# Minibinder mutations against a BON domain-containing protein

The target was a BON domain-containing protein from Caldilineaceae.

Target sequence: MNILPRKANYADAKIEAVAQQALATDPMIADPATFTISSRKGVIHIEGTVHRDEEQQRIETVVIAALQHMGLKYDRVANDLRVIHLAGTP

Starting minibinder: SEEEGLSEEERELRRLEAASGRSEEAKQILMMYMASEDIKRALREIAREDRELGRRVRAARNVFELMGAMLRDKRFRRRFLRQLREVRRRR

The predicted pose of the binder on its target:
């Protein structure tokens, strides 16, 4: 008997490519090459360091908007970006 | 006039945007076009120099929203193309 496994199929490689391109095209993200995007079973891990909470939020927003625009199914975003606020002189 | 030189570039933008509505391959081409450092620098410079247009650049969540905003607003579009020419001239 031939039973096909039923699981959600995610185009993880395409998800990664679209997310990377979206970060590369966004003019307000200064160093897109410093981020690591991986997708496994539709869970998108975004890793790296940013210096403002707004950057953390924008990176996630840009990735999600790109996936939705391209019609790519995904499960969730695991935003593992670290926010390191640089202490400057007063 | 400086605006005559922008009409051919303006037509190219419209063709890219129109094509992107028709296929996934054309969307990828538009994303690659907008990913160039010259274009990103032009947009960042606009965002620093013009508060209203800067707000609109930051409000766009992806290249397709940004392109749509530029095509709907002649002032934004012409400012972008002028800035892009300036960035490219300085290279």
């Amino acid at each position: 008997m031939n039973i096909l496994p039923r699981k959600a199929n995610y185009a993880d490689a395409k998800i990664e490519a679209v997310a990377q391109q979206a970060l590369a095209t966004d003019p307000m993200i200064a160093d897109p090459a410093t981020f690591t995007i991986s997708s496994r079973k539709g869970v998108i891990h975004i890793e790296g360091t940013v210096h403002r909470d707004e950057e953390q939020q924008r990176i996630e927003t840009v990735v999600i908007a790109a996936l939705q625009h391209m019609g790519l199914k995904y499960d969730r975003v695991a935003n593992d970006l670290r926010v390191i606020h640089l202490a400057g002189t007063p | 006039s400086e605006e005559e030189g922008l009409s051919e570039e303006e037509r190219e933008l419209r063709r890219l945007e129109a094509a992107s509505g028709r296929s996934e391959e054309a969307k990828q081409i538009l994303m690659m076009y907008m990913a160039s450092e010259d274009i990103k620098r032009a947009l960042r410079e606009i965002a620093r120099e013009d508060r209203e247009l800067g707000r609109r650049v930051r409000a766009a969540r992806n290249v397709f929203e940004l392109m749509g905003a530029m095509l709907r607003d002649k002032r934004f579009r012409r400012r972008f193309l002028r800035q892009l020419r300036e960035v490219r001239r300085r290279r």

All structures and binding changes described here are computational predictions, not experimental observations.

## Trial 1: E24D

E24D, in the binder's second helix, left the ranking about the same. It kept the negative charge on a shorter side chain. Neither version had a reliably placed interface, and the starting design remained the baseline.

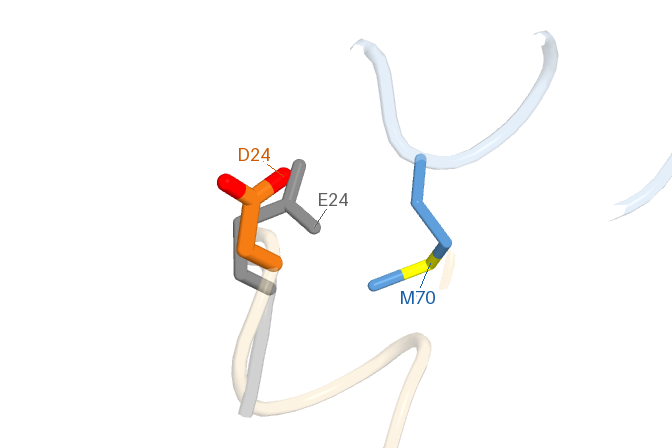
E24D near target M70, with the old side chain gray, the new one orange and target residues blue. Here and below, any dashes link polar atoms that lie close in one sampled model; the text counts only contacts that most of the models share.

## Trial 2: K40M/A60H/F64D

K40M/A60H/F64D ranked worse and was dropped. It removed a positive charge from helix 3, enlarged a loop residue and replaced an aromatic ring in helix 5 with an acid. The binding position stayed uncertain, and no single mutation could be blamed.

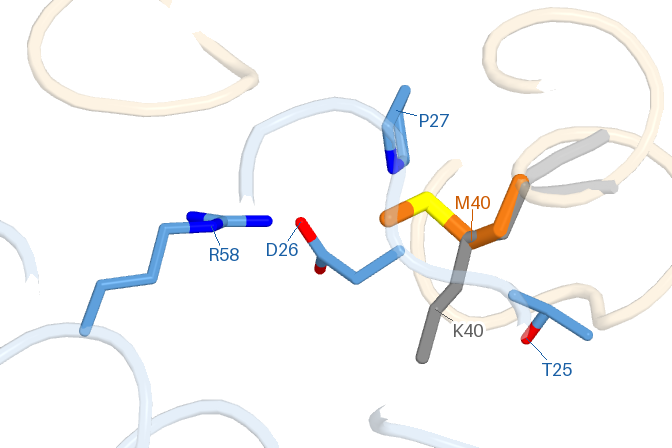
K40M with target T25, D26, P27 and R58, the old binder laid onto the new pose.

## Trial 3: K27R/Q28A/A35S

K27R/Q28A/A35S was predicted to weaken binding and was not kept. Within helix 2, it exchanged one basic residue for another, removed an amide and added a hydroxyl. There were no dependable contacts to explain the decline.

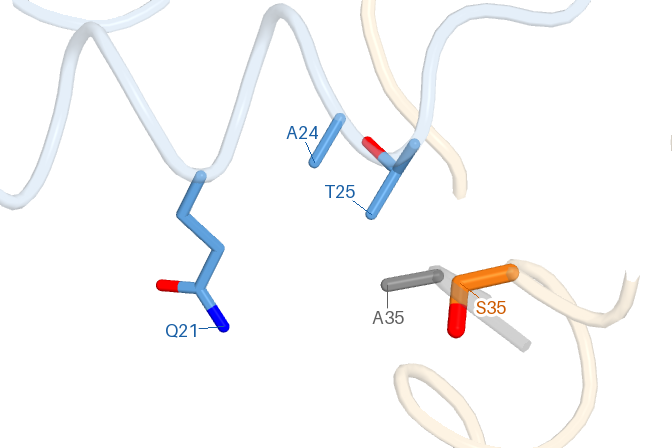
A35S beside target Q21, A24 and T25.

## Trial 4: Q28N/M31E/N62W

The baseline also stayed in place after Q28N/M31E/N62W, which ranked worse. Helix 2 received a shorter amide and an acid in place of hydrophobic methionine, while a loop gained a bulky indole. Docking remained unresolved, as did each mutation's contribution.

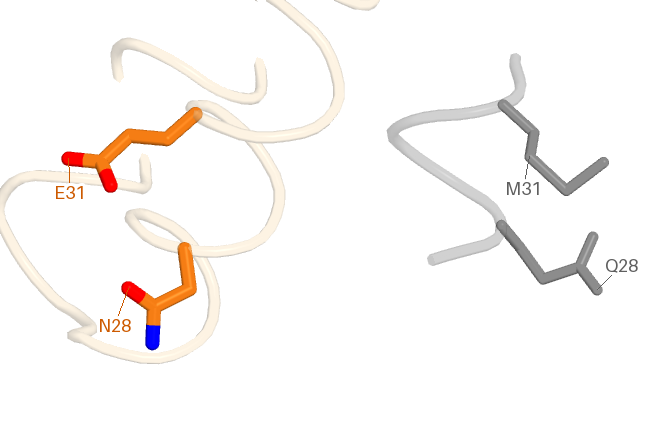
M31E and Q28N, the old binder laid onto the new pose, with no target residue close enough to draw.

## Trial 5: R58L

R58L, in binder helix 4, was predicted to weaken binding and was discarded. Leucine lacks arginine's charge and hydrogen-bond donors, which may have mattered, but neither design settled on the target clearly enough to tell.

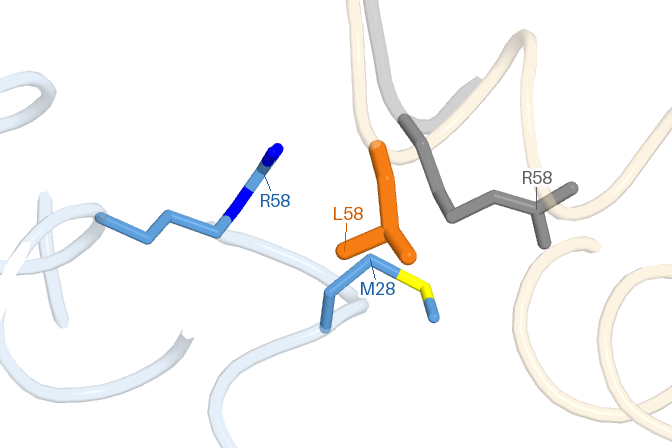
Binder R58L with target M28 and R58.

## Trial 6: R44K

With R44K in helix 3, the design ranked worse, so arginine stayed. Since lysine is also positive, the result suggested that arginine's reach or its flat guanidinium group counted beyond charge. No trustworthy pose was available to check this.

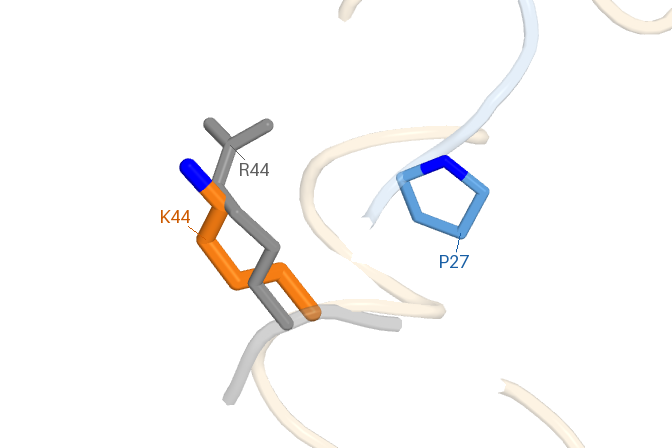
R44K near target P27.

## Trial 7: K27Q/M34S/R58Q

K27Q/M34S/R58Q ranked worse and was set aside. It neutralized positive charges in binder helices 2 and 4 and replaced a helix 2 methionine with a small polar residue. The interface was still undefined, leaving the cause open.

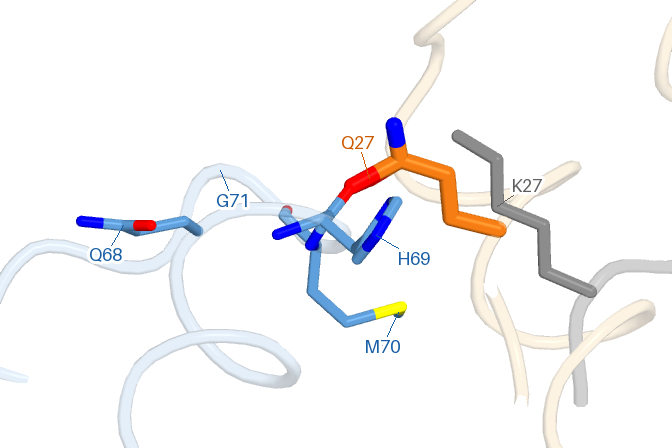
K27Q with target Q68, H69, M70 and G71.

## Trial 8: V57Y

Weaker binding was predicted for V57Y, and valine was retained. Tyrosine needs much more room than valine at this helix 4 position, although without a credible docked structure, crowding was only a guess.

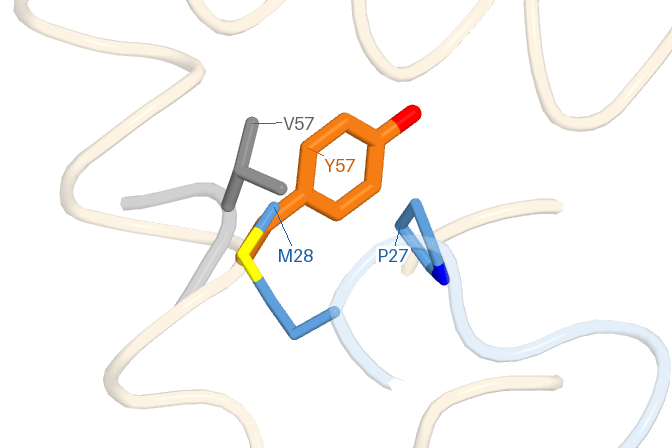
V57Y beside target P27 and M28.

## Trial 9: A35F

A35F ranked worse, leaving the starting design as the baseline. Replacing a methyl side chain in helix 2 with a large aromatic one did not establish a clear binding mode. The added bulk may have been hard to accommodate.

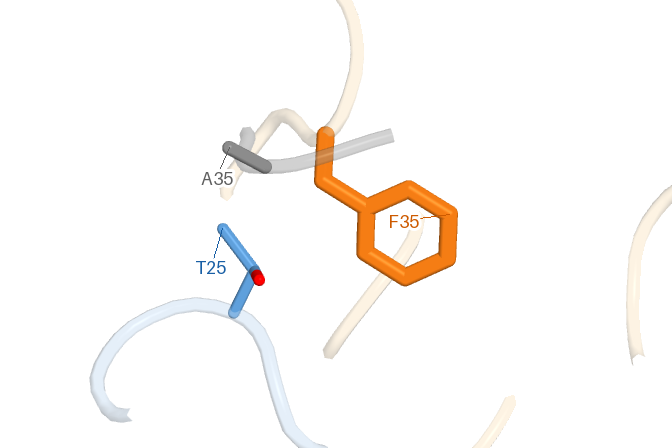
A35F near target T25, the old binder laid onto the new pose.

## Trial 10: I39V/R48Y/N62S

I39V/R48Y/N62S was predicted to strengthen binding and became the baseline. The binder now had a defined position on the target, yet the new residues made little contact. V39 in helix 3 had no consistent partner, Y48 in the same helix grazed target M28, and the loop residue S62 only brushed target A65.

These light contacts did not explain the gain, and no mutation could be credited alone. Firmer interactions came from unchanged binder residues, including K40 and R44, around the target's P27 loop.

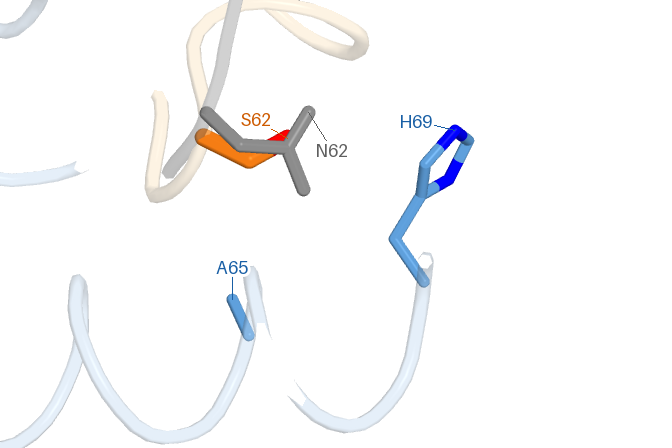
N62S with target A65 and H69.

## Trial 11: K40E

K40E ranked far worse and was rejected. From helix 3, binder K40 had hydrogen-bonded to the backbone of target A24 and packed against target P27. With glutamate, the defined pose was lost. Lysine can donate a hydrogen bond to a backbone carbonyl, whereas a carboxylate cannot, which probably contributed. Methionine, tried here earlier alongside other mutations, also lacks a donor.

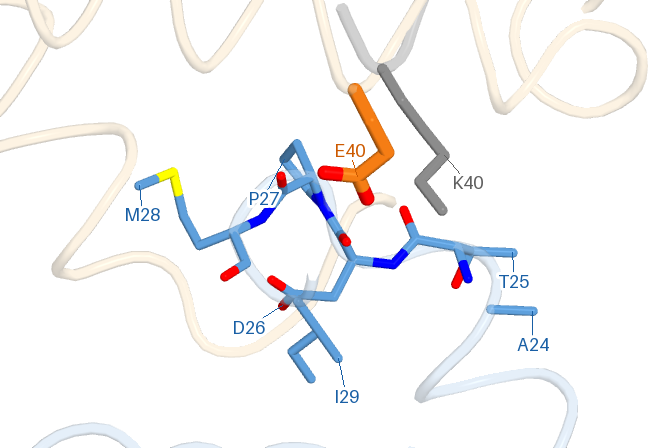
K40E with target A24 through I29, the variant laid onto the earlier design's pose.

## Trial 12: R44E

A large weakening of binding was predicted for R44E, so the baseline was unchanged. Binder R44, a helical turn beyond K40, had hydrogen-bonded to the backbone of target P27. Glutamate removed that donor and reversed the charge, and the complex was no longer reliably placed. Together with R44K, this suggested a preference for arginine's particular hydrogen-bonding geometry.

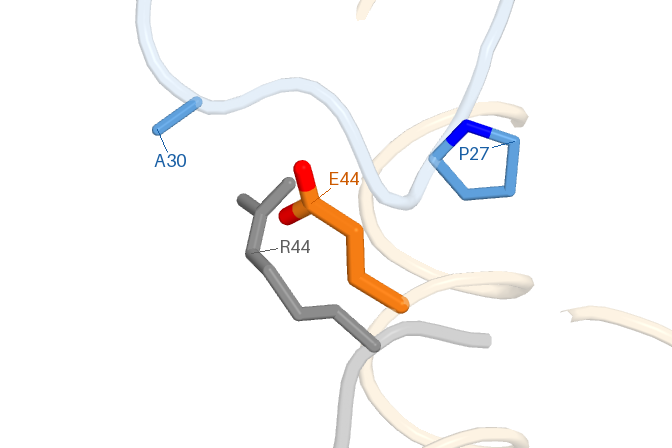
R44E with target P27 and A30.

## Trial 13: R61T

R61T, in the loop between binder helices 4 and 5, ranked better and was carried forward. Arginine had packed against target T61; the new threonine kept that contact and added target V62. Its compact, branched side chain plausibly suited these similarly shaped neighbors.

Elsewhere, binder M31 gained packing against target T25, binder K40 a hydrogen bond to the target's I29 backbone, and binder R44 packing against target M28. The benefit may therefore have come partly from better seating of the whole binder.

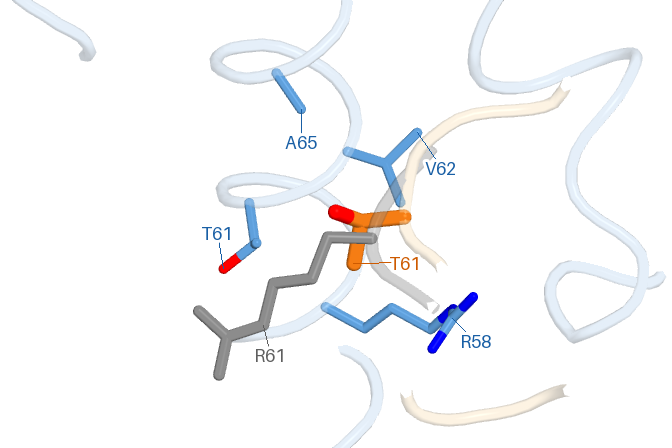
Binder R61T with target R58, T61, V62 and A65.

## Trial 14: T61E

T61E was predicted to weaken binding, and threonine was kept. Glutamate still touched target T61 but lost target V62. The bond from binder K40 to the target's I29 backbone disappeared, as did the packing of binder R44 on target M28.

A new salt bridge from binder E24 to target K14, and packing of binder K27 against target H69 and M70, apparently did not compensate. Longer side chains of either charge seemed less suitable here than threonine.

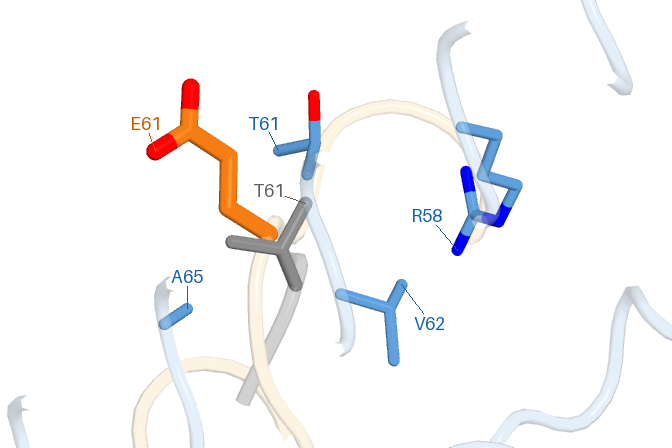
Binder T61E with target R58, T61, V62 and A65.

## Trial 15: A35Y

The design carrying A35Y ranked far worse and was abandoned. Binder A35 had rested lightly against target A24 and T25, and with tyrosine the docking became uncertain. As with A35F, the likely problem was size: a ring could prevent helix 2 from approaching the target helix closely.

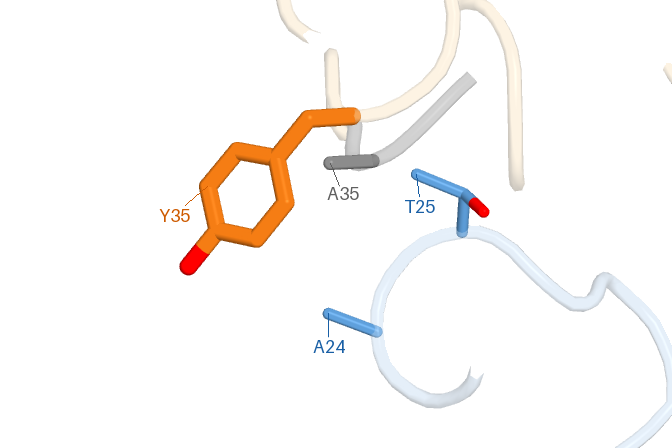
A35Y beside target A24 and T25.

## Trial 16: L43G/F64W/L66I

L43G/F64W/L66I was predicted to weaken binding greatly and was not adopted. Binder L43 in helix 3 and L66 in helix 5 had both packed against target P27, while binder F64 had met target H69. The variant had no dependable pose.

Glycine removed a hydrophobic side chain and tends to destabilize helices, isoleucine moved a branch point, and tryptophan enlarged a ring. Any of these could have disturbed the fit.

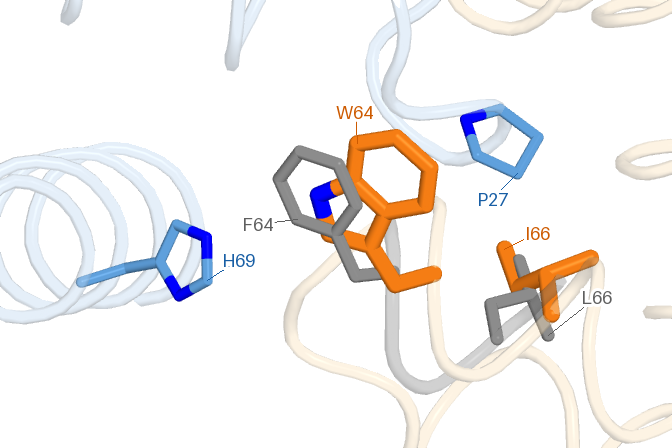
L66I and F64W with target P27 and H69.

## Trial 17: M31T

M31T, in helix 2, ranked far better and became the baseline. Methionine had packed against target Q21 and T25, whereas threonine contacted only Q21. Farther away, binder Y48 gained both packing and a hydrogen bond with target R52.

One interpretation was that the shorter side chain let the binder shift into a better position, bringing the tyrosine to the arginine. The improvement came despite a lost contact at the mutated site.

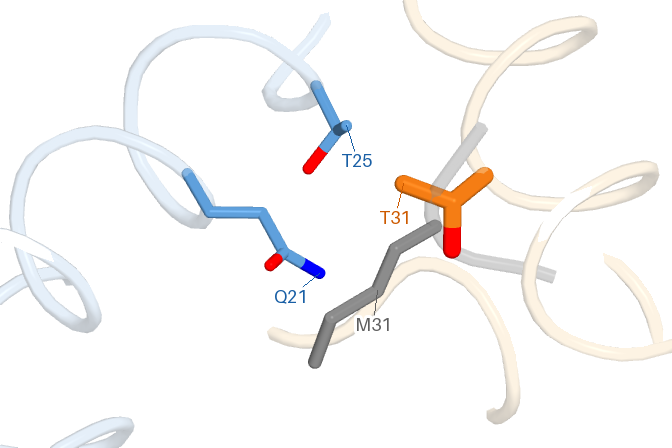
M31T with target Q21 and T25.

## Trial 18: M34A/T61R/M67V

For M34A/T61R/M67V, much weaker binding was predicted, and the baseline stood. Binder M34 in helix 2 had only skimmed target T25, binder T61 lightly touched target R58 and A65, and binder M67 in helix 5 had no persistent target contact.

Such sparse contacts did not account for the pose being lost. Restoring arginine undid an earlier gain, but shortening the methionines might also have disturbed the binder's own packing.

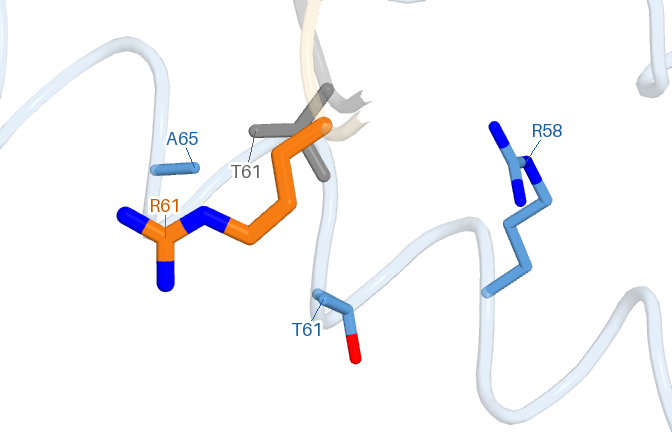
Binder T61R with target R58, T61 and A65.

## The final design and the target's preferences

The best design came from trial 17 and carried M31T/I39V/R48Y/R61T/N62S. It ranked far better than the start and had a confidently predicted interface.

Final minibinder: SEEEGLSEEERELRRLEAASGRSEEAKQILTMYMASEDVKRALREIAYEDRELGRRVRAATSVFELMGAMLRDKRFRRRFLRQLREVRRRR

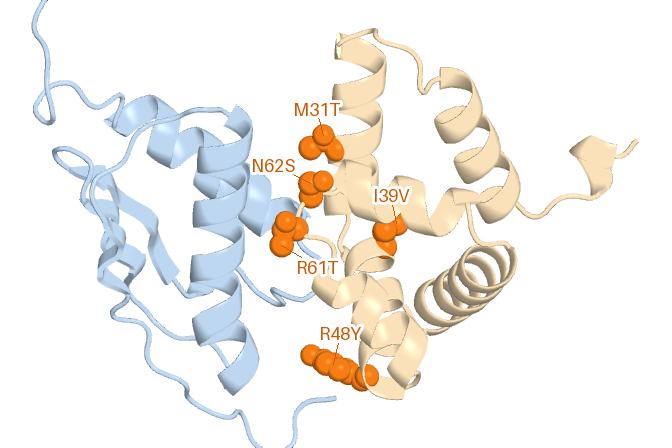
The final complex, with the target pale blue, the binder pale orange and side chains that differ from the start as orange spheres.

The predictions favored a binder that gripped the target's D26–A30 loop through both backbone hydrogen bonds and side-chain packing. Binder K40 bonded to the backbone of target A24 and I29, and binder R44 to that of target P27, supporting long, positive donors at both positions. Around them, binder L43 and L66 provided hydrophobic cover for target P27, while binder A47, Y48, V57 and R58 packed against target M28.

On one side of this loop, the models favored tyrosine's ring and hydroxyl at binder position 48, against target R52. Binder R58 supplied a positive partner for target E54, and the backbones of binder R58 and A60 hydrogen-bonded to target R58. On the other side, compact residues suited the target helix: binder T31 against Q21, and binder A35 and V63 against T25. Threonine was also the preferred residue tried at binder position 61.

The predictions argued against acids at binder positions 40, 44 and 61, lysine at 44, leucine at 58, and aromatic bulk at 35 or 57. The evidence for R44K, R58L and V57Y was less informative, because those trials lacked a defined interface.